The starting design is a 69-residue minibinder that sits on a LysR substrate-binding domain from an unclassified Oleiphilus bacterium. LysR-type proteins are bacterial transcription regulators, and this domain is the part that typically senses small molecules.

Target sequence: MANGQLDLALNVVEVDKANFYQQVLKEIDFCVLMNVRHPLANKKRLSLDEYVSYPYIKIIVPEFNENHVKDEPILFKHGFSRRVAFETSNMHTAMSCLTTTDYLMLGGSAMSTQALAEQGLTSALLPEEIEFPPFNYKMIWHQRQNKPAEHQWFRSLVLRELMALAQK
Starting binder sequence: SRRFGNFIVIIDEEFLRLFPRLRELVRELRRISREGKFDREAFRRALRRLLSFAFDNGLKNIPIDFRFR

Modelled complex:
């Protein structure tokens, strides 16, 4: 993204630079991911006690605003703390570790139940006490690409196709 | 007429290894993008198939990047 080689990106990253435009395509809610055999796998929503009862994998997404998912103030308010077993920026490593341990991971509620199950995973809703704002899947482009007609056509095409798919 | 839509599709190779069907769809978009006469309708249909696959499998938060020529 920041290397100047991209003309259009579809991603969840935050861009702090003033010379980039962004358009939100979809809001994604947070959830808790775990393997299908996890002791909590049958829960639709975790209680706050359950949410902190197992270690977490922290997935590091470059340029993602980590302050968006800070739960420490909420947990401290209720007398809890959460443990992080390890951090990784490699999604394959994170998912492989989820399928072989009782670790949990915060993620987006974008994958269907069926798609998760094919990966050996399931999800649960956050405790009601934890209210993360949704994170955004968006189009991102440099301001010099805003007016050229070919780029406008391409952005309109992507938006139109995504909107059509979202209505199904 | 002027050539529009000479695009390079960039996606994380790790996701392509996880989802072979996603790999096929990206290859098709790249092929259409490299053709000497850019077929807008073929590109649109291939893009819809890619996006539809991503939505059906909850992959809509996969980074997909495009570069114009």
């Amino acid at each position: 993204m920041a290397n100047g080689q991209l003309d259009l990106a579809l991603n969840v990253v935050e861009v702090d630079k003033a010379n980039f435009y962004q358009q939100v395509l979809k809001e994604i809610d947070f959830c808790v991911l775990m393997n299908v055999r996890h002791p909590l796998a049958n829960k639709k929503r975790l209680s706050l006690d359950e949410y902190v009862s197992y270690p977490y994998i922290k997935i590091i997404v470059p340029e993602f605003n980590e302050n968006h998912v800070k739960d420490e103030p909420i947990l401290f308010k209720h007398g809890f703390s959460r443990r992080v077993a390890f951090e990784t920026s490699n999604m394959h490593t994170a998912m492989s570790c989820l399928t072989t341990t009782d670790y949990l991971m915060l993620g987006g509620s974008a994958m269907s139940t069926q798609a998760l199950a094919e990966q050996g995973l399931t999800s649960a809703l956050l405790p009601e006490e934890i209210e993360f704002p949704p994170f955004n899947y968006k189009m991102i482009w440099h301001q010099r690409q805003n007016k050229p007609a070919e780029h406008q056509w391409f952005r309109s095409l992507v938006l139109r196709e995504l909107m059509a798919l979202a209505q199904k | 007429s002027r050539r529009f839509g000479n695009f390079i599709v960039i996606i994380d190779e790790e996701f392509l290894r996880l989802f072979p069907r996603l790999r096929e769809l990206v290859r098709e978009l790249r092929r259409i993008s490299r053709e000497g006469k850019f077929d807008r309708e073929a590109f649109r249909r291939a893009l819809r198939r890619l996006l539809s696959f991503a939505f059906d499998n909850g992959l809509k938060n996969i980074p997909i990047d495009f570069r114009f020529r």

Two elements of the binder do most of the touching. Its third helix lies against a target helix: binder Phe43, Arg44, Leu47, Arg48, Leu51 and Ser52 meet target residues from Phe154 to Leu165, and Arg44 and Arg48 both form salt bridges with the target's Glu161. Its second strand, residues 64 to 68, pairs backbone to backbone with the target strand around Asp7, Leu8 and Leu10. Around these, binder Phe7 and Phe38 rest on the target's Trp153, and Glu14 hydrogen-bonds near Asn90 and His92. Both the structures and the effects described here are computed by a prediction model, not measured, and real binding may differ.

We take the mutants in order, each compared with the parent sequence, meaning the best design so far. Try to guess each result before reading on.

The variant D65Y, F66W, F68I, scored against the target, shows a predicted gain in affinity and becomes the parent sequence. All three mutations lie on the pairing strand. Asp65 already packs on the target's Leu6 and Ala9; Tyr65 keeps both and adds a hydrogen bond to Asn11. Trp66 keeps the strand pairing and Phe154 but trades Leu10 for Leu8. Ile68 keeps only Asp7 of its side-chain contacts. Replacing a charged residue with an aromatic one beside Leu6 and Ala9 may help, but the three shares cannot be separated.

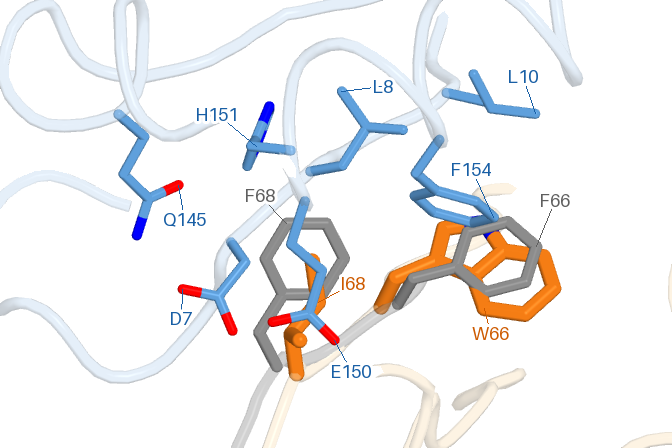
Close-up of F66W and F68I, with old side chains gray, new ones orange, and target residues including Asp7, Leu8, Leu10, Glu150, His151 and Phe154 in blue. Throughout, dashed lines are the polar contacts of just the one model drawn; the description keeps to bonds found in a majority of the models.

Looking at R44G with G58N, the predicted binding verdict is unfavorable. Arg44, on the third helix, packs on the target's Leu157, while Gly44 has no side chain and leaves only faint contact. In the loop after that helix, Asn58 gains packing on Met111. The new contact does not make up for the losses, perhaps because glycine gives up both the bulk and the charge of arginine near Glu161. The parent sequence stays.

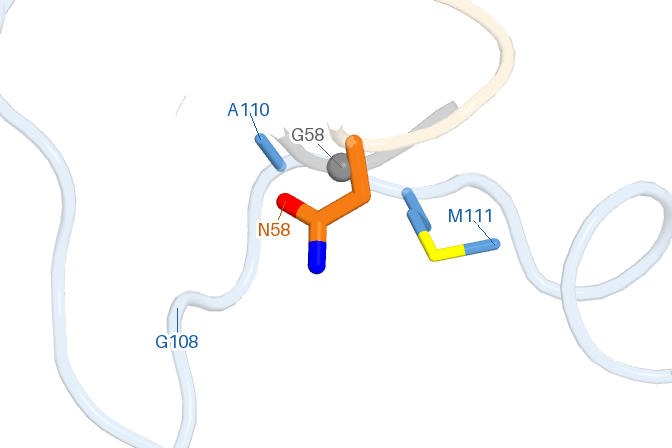
Close-up of G58N beside the target's Gly108, Ala110 and Met111.

Taken together, F43L and I62L appear to disfavor binding strongly in the model. In the parent sequence, Phe43 on the third helix packs on the target's Phe154 and Leu157, and loop residue Ile62 makes a backbone hydrogen bond to Tyr137. For the mutant, the model finds no placement it can trust, so the new contacts cannot be read. Losing an aromatic ring at 43 may contribute, but the pair hides which mutation matters. The parent sequence is unchanged.

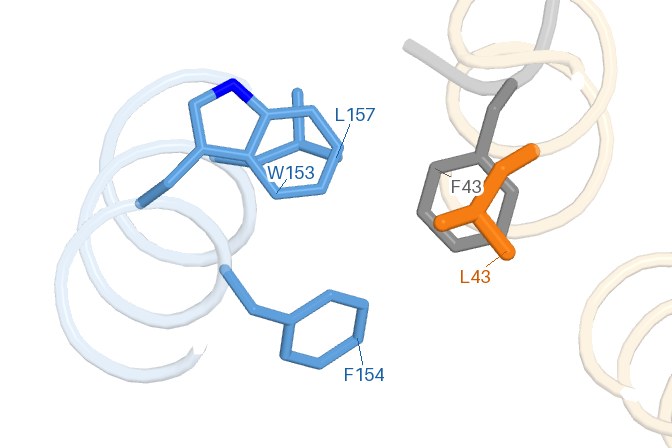
Close-up of F43L beside the target's Trp153, Phe154 and Leu157.

Variant L51Y, scored against the target, shows a predicted loss in affinity. Leu51 packs on the target's Leu162 from the third helix. Tyr51 keeps that contact and adds Leu10, yet Phe7 loses Glu150 and Arg48 loses its packing on Glu161. A larger, more polar side chain may simply fit this greasy spot less well. More contact at one position is no guarantee of a better interface, and the mutation is dropped.

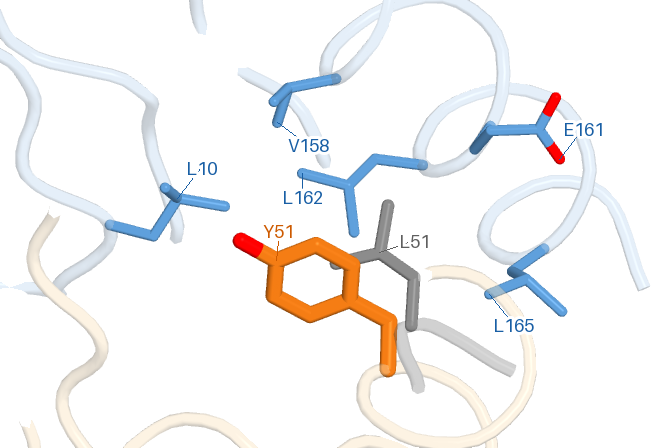
Close-up of L51Y beside the target's Leu10, Val158, Glu161, Leu162 and Leu165.

Looking at F43W, the predicted binding verdict is neutral. Trp43 packs on the same Phe154 and Leu157 as Phe43 did, which suggests that either large aromatic ring can serve here. At the edges, Phe15 gains Met91, while Phe4, Gly5 and Phe38 each lose a contact. The parent sequence keeps Phe43.

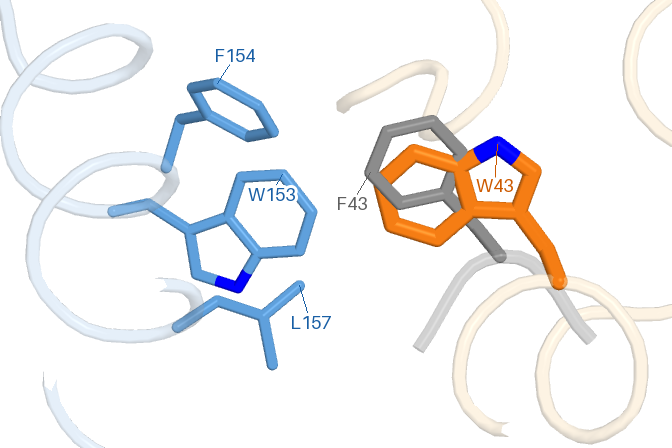
Close-up of F43W beside the target's Trp153, Phe154 and Leu157.

Taken together, F19Y and I64M appear to favor binding in the model, and this mutant becomes the parent sequence. Residue 19 is in a loop at the edge, where Phe19 grazes the target's Gln119 and Tyr19 grazes His92 instead. On the pairing strand, Met64 keeps both the backbone pairing and the packing on Leu10 that Ile64 had. The contacts barely change, so they do not explain the gain, and neither mutation can claim it.

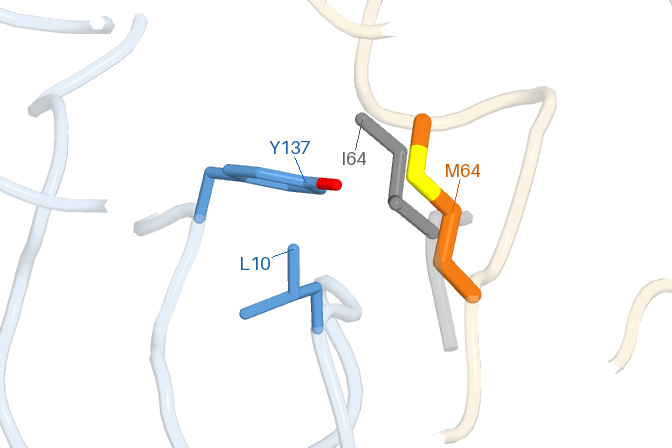
Close-up of I64M beside the target's Leu10 and Tyr137.

Variant S52R, scored against the target, shows a predicted loss in affinity. Ser52 packs on the target's Leu165 near the end of the third helix, and Arg52 still does. Elsewhere, Lys60 even gains Ile28. Placing a positive charge against a nonpolar leucine is a plausible cost, though the contact list does not show one. The parent sequence stays.

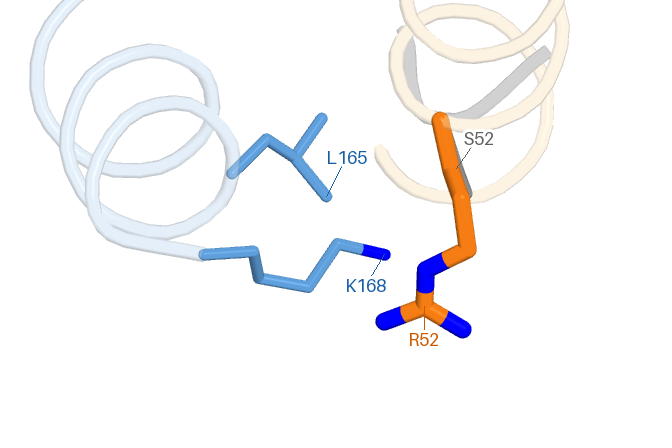
Close-up of S52R, the old binder laid onto the new pose, beside the target's Leu165 and Lys168.

Looking at F4H, the predicted binding verdict is neutral. Phe4, in the loop at the start of the binder, packs on the target's Glu150 and Trp153. His4 keeps Trp153 but gives up Glu150, and the backbone hydrogen bond from Gly5 to Glu150 goes too. Ile68 gains Phe154. Histidine is also aromatic, which may be enough for the tryptophan. The parent sequence keeps Phe4.

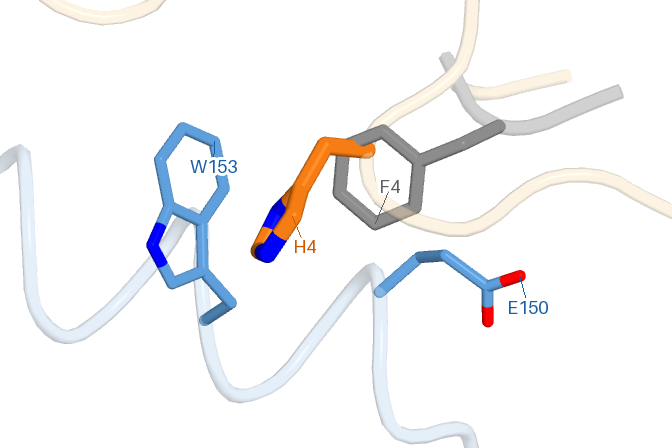
Close-up of F4H beside the target's Glu150 and Trp153.

Taken together, N57S and Y65F appear to be binding-neutral in the model. At the end of the third helix, Ser57 grazes the target's Met111 and Gln119 just as Asn57 did. On the strand, Phe65 keeps Leu6 and Ala9 but, lacking a hydroxyl, loses the hydrogen bond Tyr65 makes to Asn11. That bond therefore seems to add little, and the packing may matter more. The parent sequence stays.

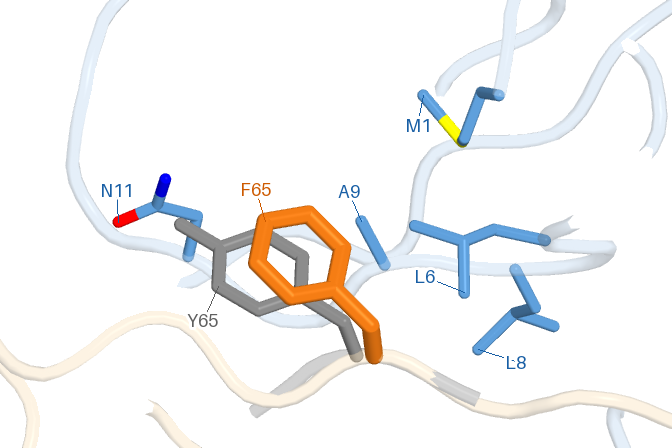
Close-up of Y65F beside the target's Met1, Leu6, Leu8, Ala9 and Asn11.

The variant F7A, L18F, L59F, scored against the target, shows a large predicted loss in affinity. Phe7, on the first strand, packs on the target's Trp153 and Phe154; Ala7 is too small to hold either. Phe18 loses a faint touch on Asn90, and Phe59 keeps only a light one on Tyr137. The missing ring at 7 is the clearest loss, though the other two mutations may share the blame. None is carried forward.

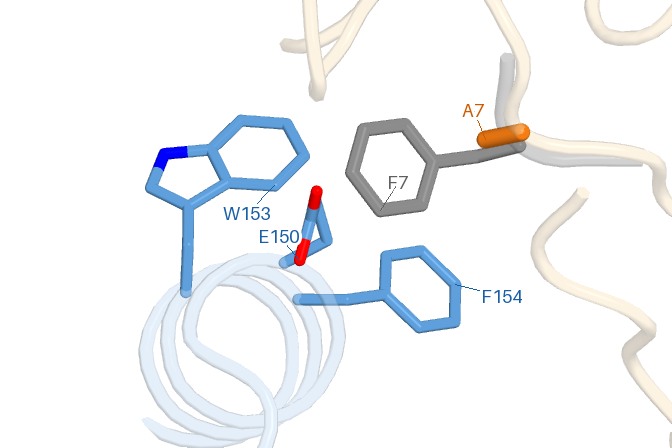
Close-up of F7A beside the target's Glu150, Trp153 and Phe154.

Looking at F7G with R44S, the predicted binding verdict is unfavorable. Gly7 has no side chain to offer Trp153 and Phe154. Ser44 still packs on Leu157, but it is uncharged and cannot keep Arg44's salt bridge to the target's Glu161. The binder also shifts in its pose. Either loss could matter, and the pair does not separate them. The parent sequence stays.

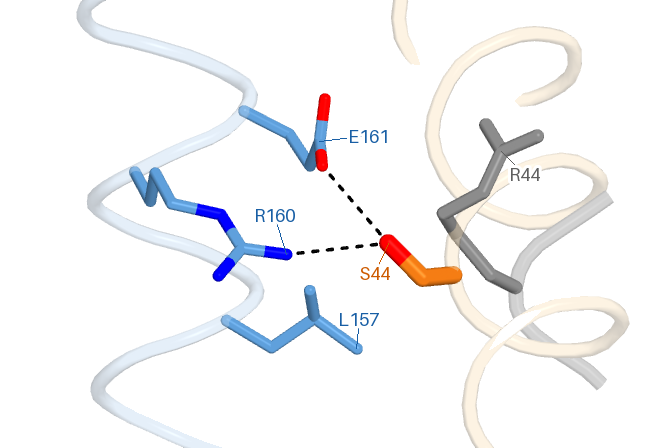
Close-up of R44S beside the target's Leu157, Arg160 and Glu161.

Taken together, F38I, K60W and W66L appear to disfavor binding strongly in the model. Ile38 loses its loop contact with the target's Trp153. Trp60 swaps Phe135 for Ile28, Ala110 and Tyr137, so it touches more than Lys60 did. Leu66, on the strand, still packs on Phe154 but loses the backbone pairing with Asp7 and Leu8. Two aromatic rings disappear where the target offers aromatic partners, a likely but unproven cause. The mutant is set aside.

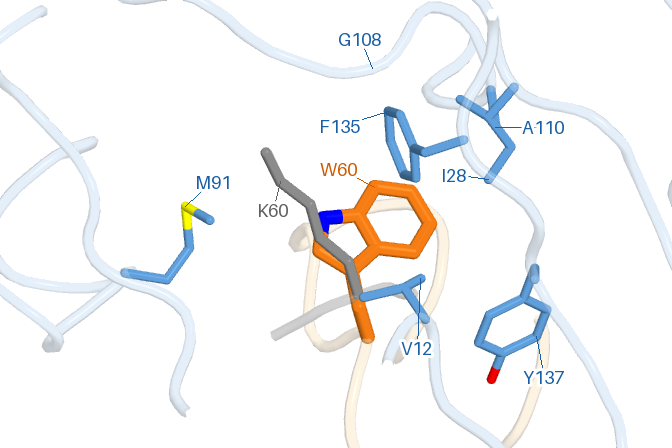
Close-up of K60W beside target residues including Val12, Ile28, Ala110, Phe135 and Tyr137.

The variant N57D, M64E, scored against the target, shows a large predicted loss in affinity. Asp57 gains a hydrogen bond to the target's Gln119. Met64's backbone pairing and its packing on Leu10 both vanish, leaving Glu64 grazing Ser89 in a different pose. A charged side chain probably suits the place beside Leu10 poorly, though N57D came along too. The parent sequence keeps Met64.

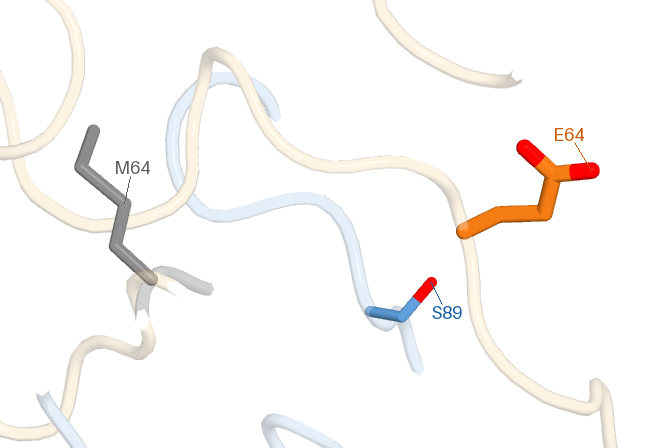
Close-up of M64E, the old binder laid onto the new pose, beside the target's Ser89.

Looking at S52I, Y65W and I68W together, the predicted binding verdict is strongly unfavorable. Ile52 still packs on the target's Leu165. The strand fares differently: Trp65 only grazes Leu6, Trp68 loses Asp7 and His151, and Met64 loses its pairing with Leu10 as the pose shifts. Two bulky tryptophans may be too large for this strand. The parent sequence stays.

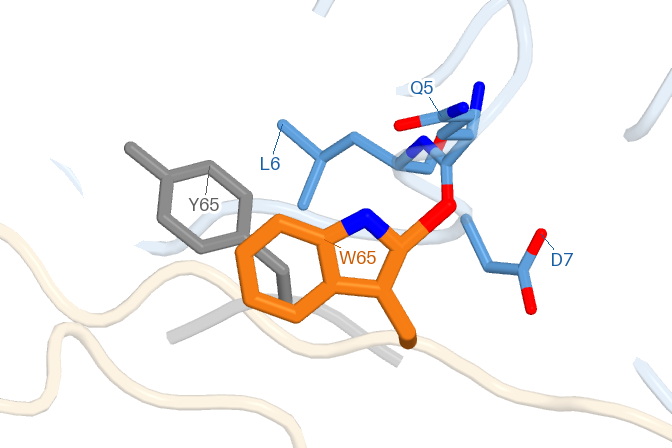
Close-up of Y65W, the old binder laid onto the new pose, beside the target's Gln5, Leu6 and Asp7.

Taken together, L51Y, N57G and I68L appear to disfavor binding strongly in the model. The parent's Leu51 packs on the target's Leu162, Asn57 only grazes Met111 and Gln119, and Ile68 holds Asp7 and His151. The mutant's placement is too uncertain to read, so no contact can explain the result. L51Y already looked costly alone, but the larger drop belongs to the trio. It is not carried forward.

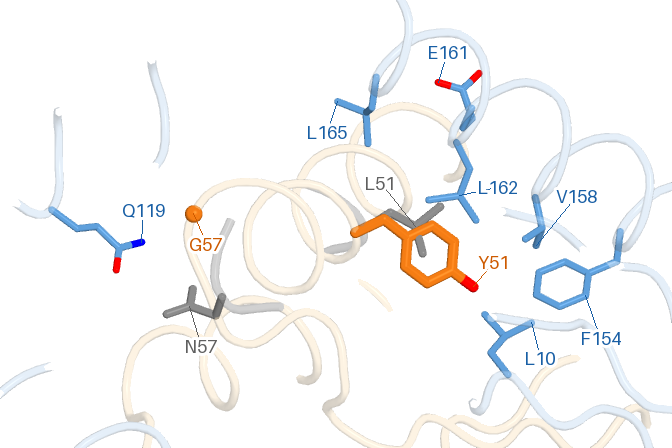
Close-up of L51Y and N57G, the variant laid onto the earlier design's pose, beside target residues including Leu10, Gln119, Glu161 and Leu162.

The variant D56W, K60M, M64L, scored against the target, shows a large predicted loss in affinity. Trp56 packs on the target's Met111 and Ala115, but the backbone hydrogen bond from residue 56 to Gln119 is gone. Met60 exchanges Val12 and Phe135 for Tyr137. Leu64 loses the strand pairing and only grazes its old neighbors, although it is as nonpolar as methionine. Losing that pairing may weigh heavily, but three mutations are mixed here. The parent sequence stays.

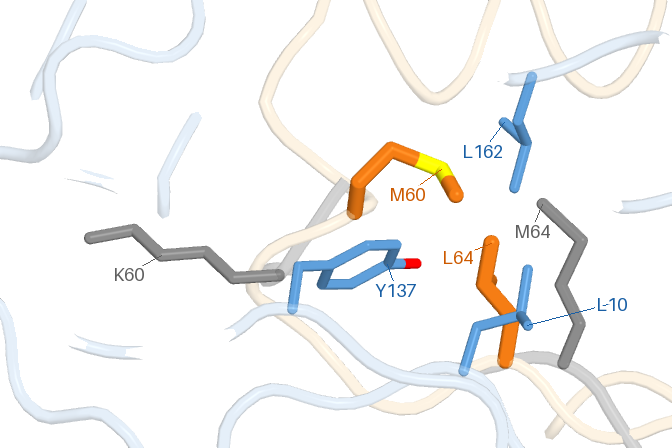
Close-up of K60M and M64L, the old binder laid onto the new pose, beside the target's Leu10, Tyr137 and Leu162.

Looking at R69E, the predicted binding verdict is unfavorable. Residue 69 ends the chain and touches nothing steadily, either as arginine or as glutamate. Gly5, Phe55 and Ile68 each lose a contact elsewhere. The mutation reverses a charge, which can act at a distance, but the contacts do not settle the cause. The parent sequence keeps Arg69.

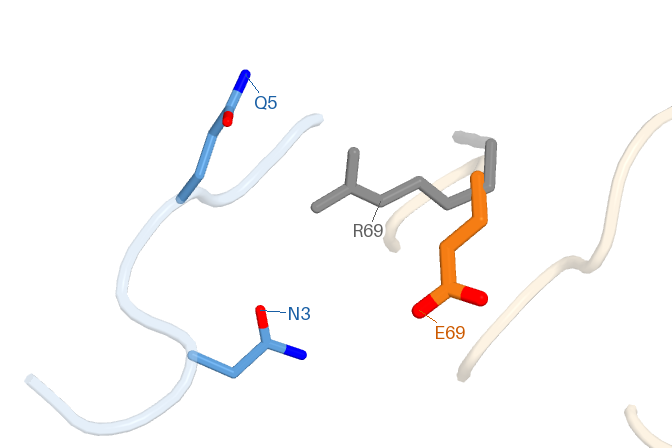
Close-up of R69E beside the target's Asn3 and Gln5.

Taken on its own, N61Q appears to be binding-neutral in the model. Asn61, in the loop before the pairing strand, packs on the target's Met91, and Gln61 does not. Meanwhile Glu14, Phe15 and Leu18 gain contacts with Asn90, Met91 and Met95, which may offset the loss. The parent sequence keeps Asn61.

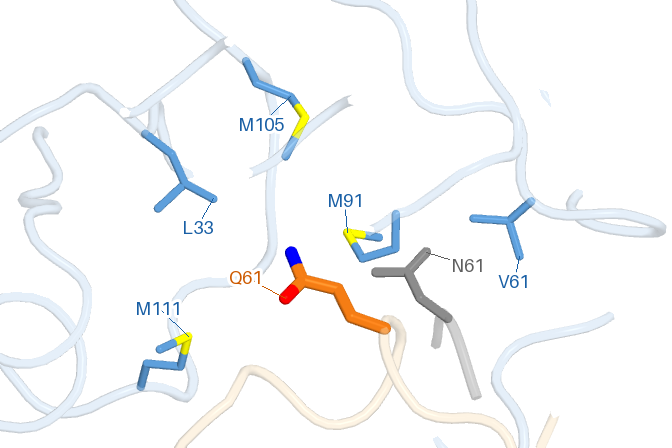
Close-up of N61Q beside the target's Leu33, Val61, Met91, Met105 and Met111.

Variant N61F, scored against the target, shows a predicted gain in affinity and becomes the parent sequence. Phe61 packs on both Val61 and Met91 of the target, where Asn61 reached only Met91. Leu59 also gains Met91, Lys60 gains Ile28 and Phe55 gains Tyr137, while Tyr65 loses its bond to Asn11. A nonpolar ring plausibly suits a valine and a methionine better than a polar amide does.

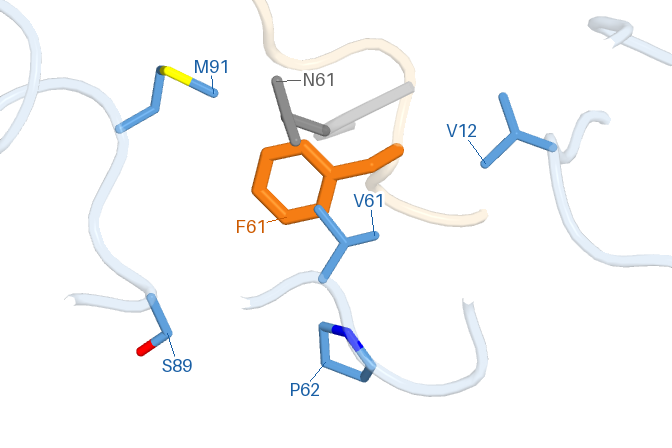
Close-up of N61F beside the target's Val12, Val61, Pro62, Ser89 and Met91.

This last mutant is the overall best, and it is predicted to bind far better than the starting design. It carries F19Y, N61F, I64M, D65Y, F66W and F68I. In its modelled complex, the Tyr19 side chain also hydrogen-bonds to the backbone of the target's Met91.

Final binder sequence: SRRFGNFIVIIDEEFLRLYPRLRELVRELRRISREGKFDREAFRRALRRLLSFAFDNGLKFIPMYWRIR

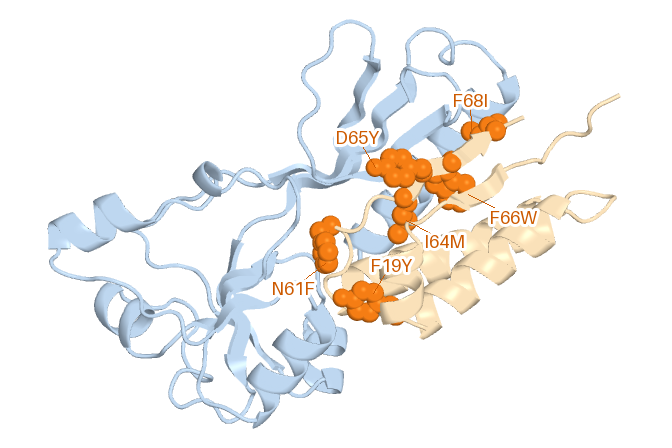
The whole final complex, target pale blue and binder pale orange, with the side chains that differ from the start shown as orange spheres.

What does this target want from a binder? The predictions favor large aromatic side chains facing Trp153, Phe154 and Leu157. At 43, phenylalanine and tryptophan look equivalent; leucine appears only in a failing pair. Phenylalanine at 7 looks valuable, since both mutants that lose it do worse, though never with that change alone. Position 4 tolerates histidine.

On the third helix, the predictions favor leucine at 51 over tyrosine and serine at 52 over arginine. They also favor keeping Arg44 opposite Glu161, with the caution that its glycine and serine replacements both came with other mutations.

On the pairing strand, keep the backbone contacts with Asp7, Leu8 and Leu10. Methionine at 64 works well; glutamate and leucine there both coincide with lost pairing, in mixed mutants. Tyrosine or phenylalanine serves at 65, tryptophan at 66 and isoleucine at 68, while bulkier or otherwise altered versions appear only in failing groups.

In the loop before the strand, phenylalanine at 61 is the clearest single improvement, meeting Val61 and Met91. Lysine at 60 is best left alone, as both replacements sit in poor trios. At the chain's end, arginine is favored over glutamate, for reasons the contacts leave open.

Finally, count contacts with care. Tyr51 gains one and is still predicted to do worse, while Phe65 loses a hydrogen bond at no apparent cost. The predictions reward side chains that match their surroundings while the strand pairing stays intact.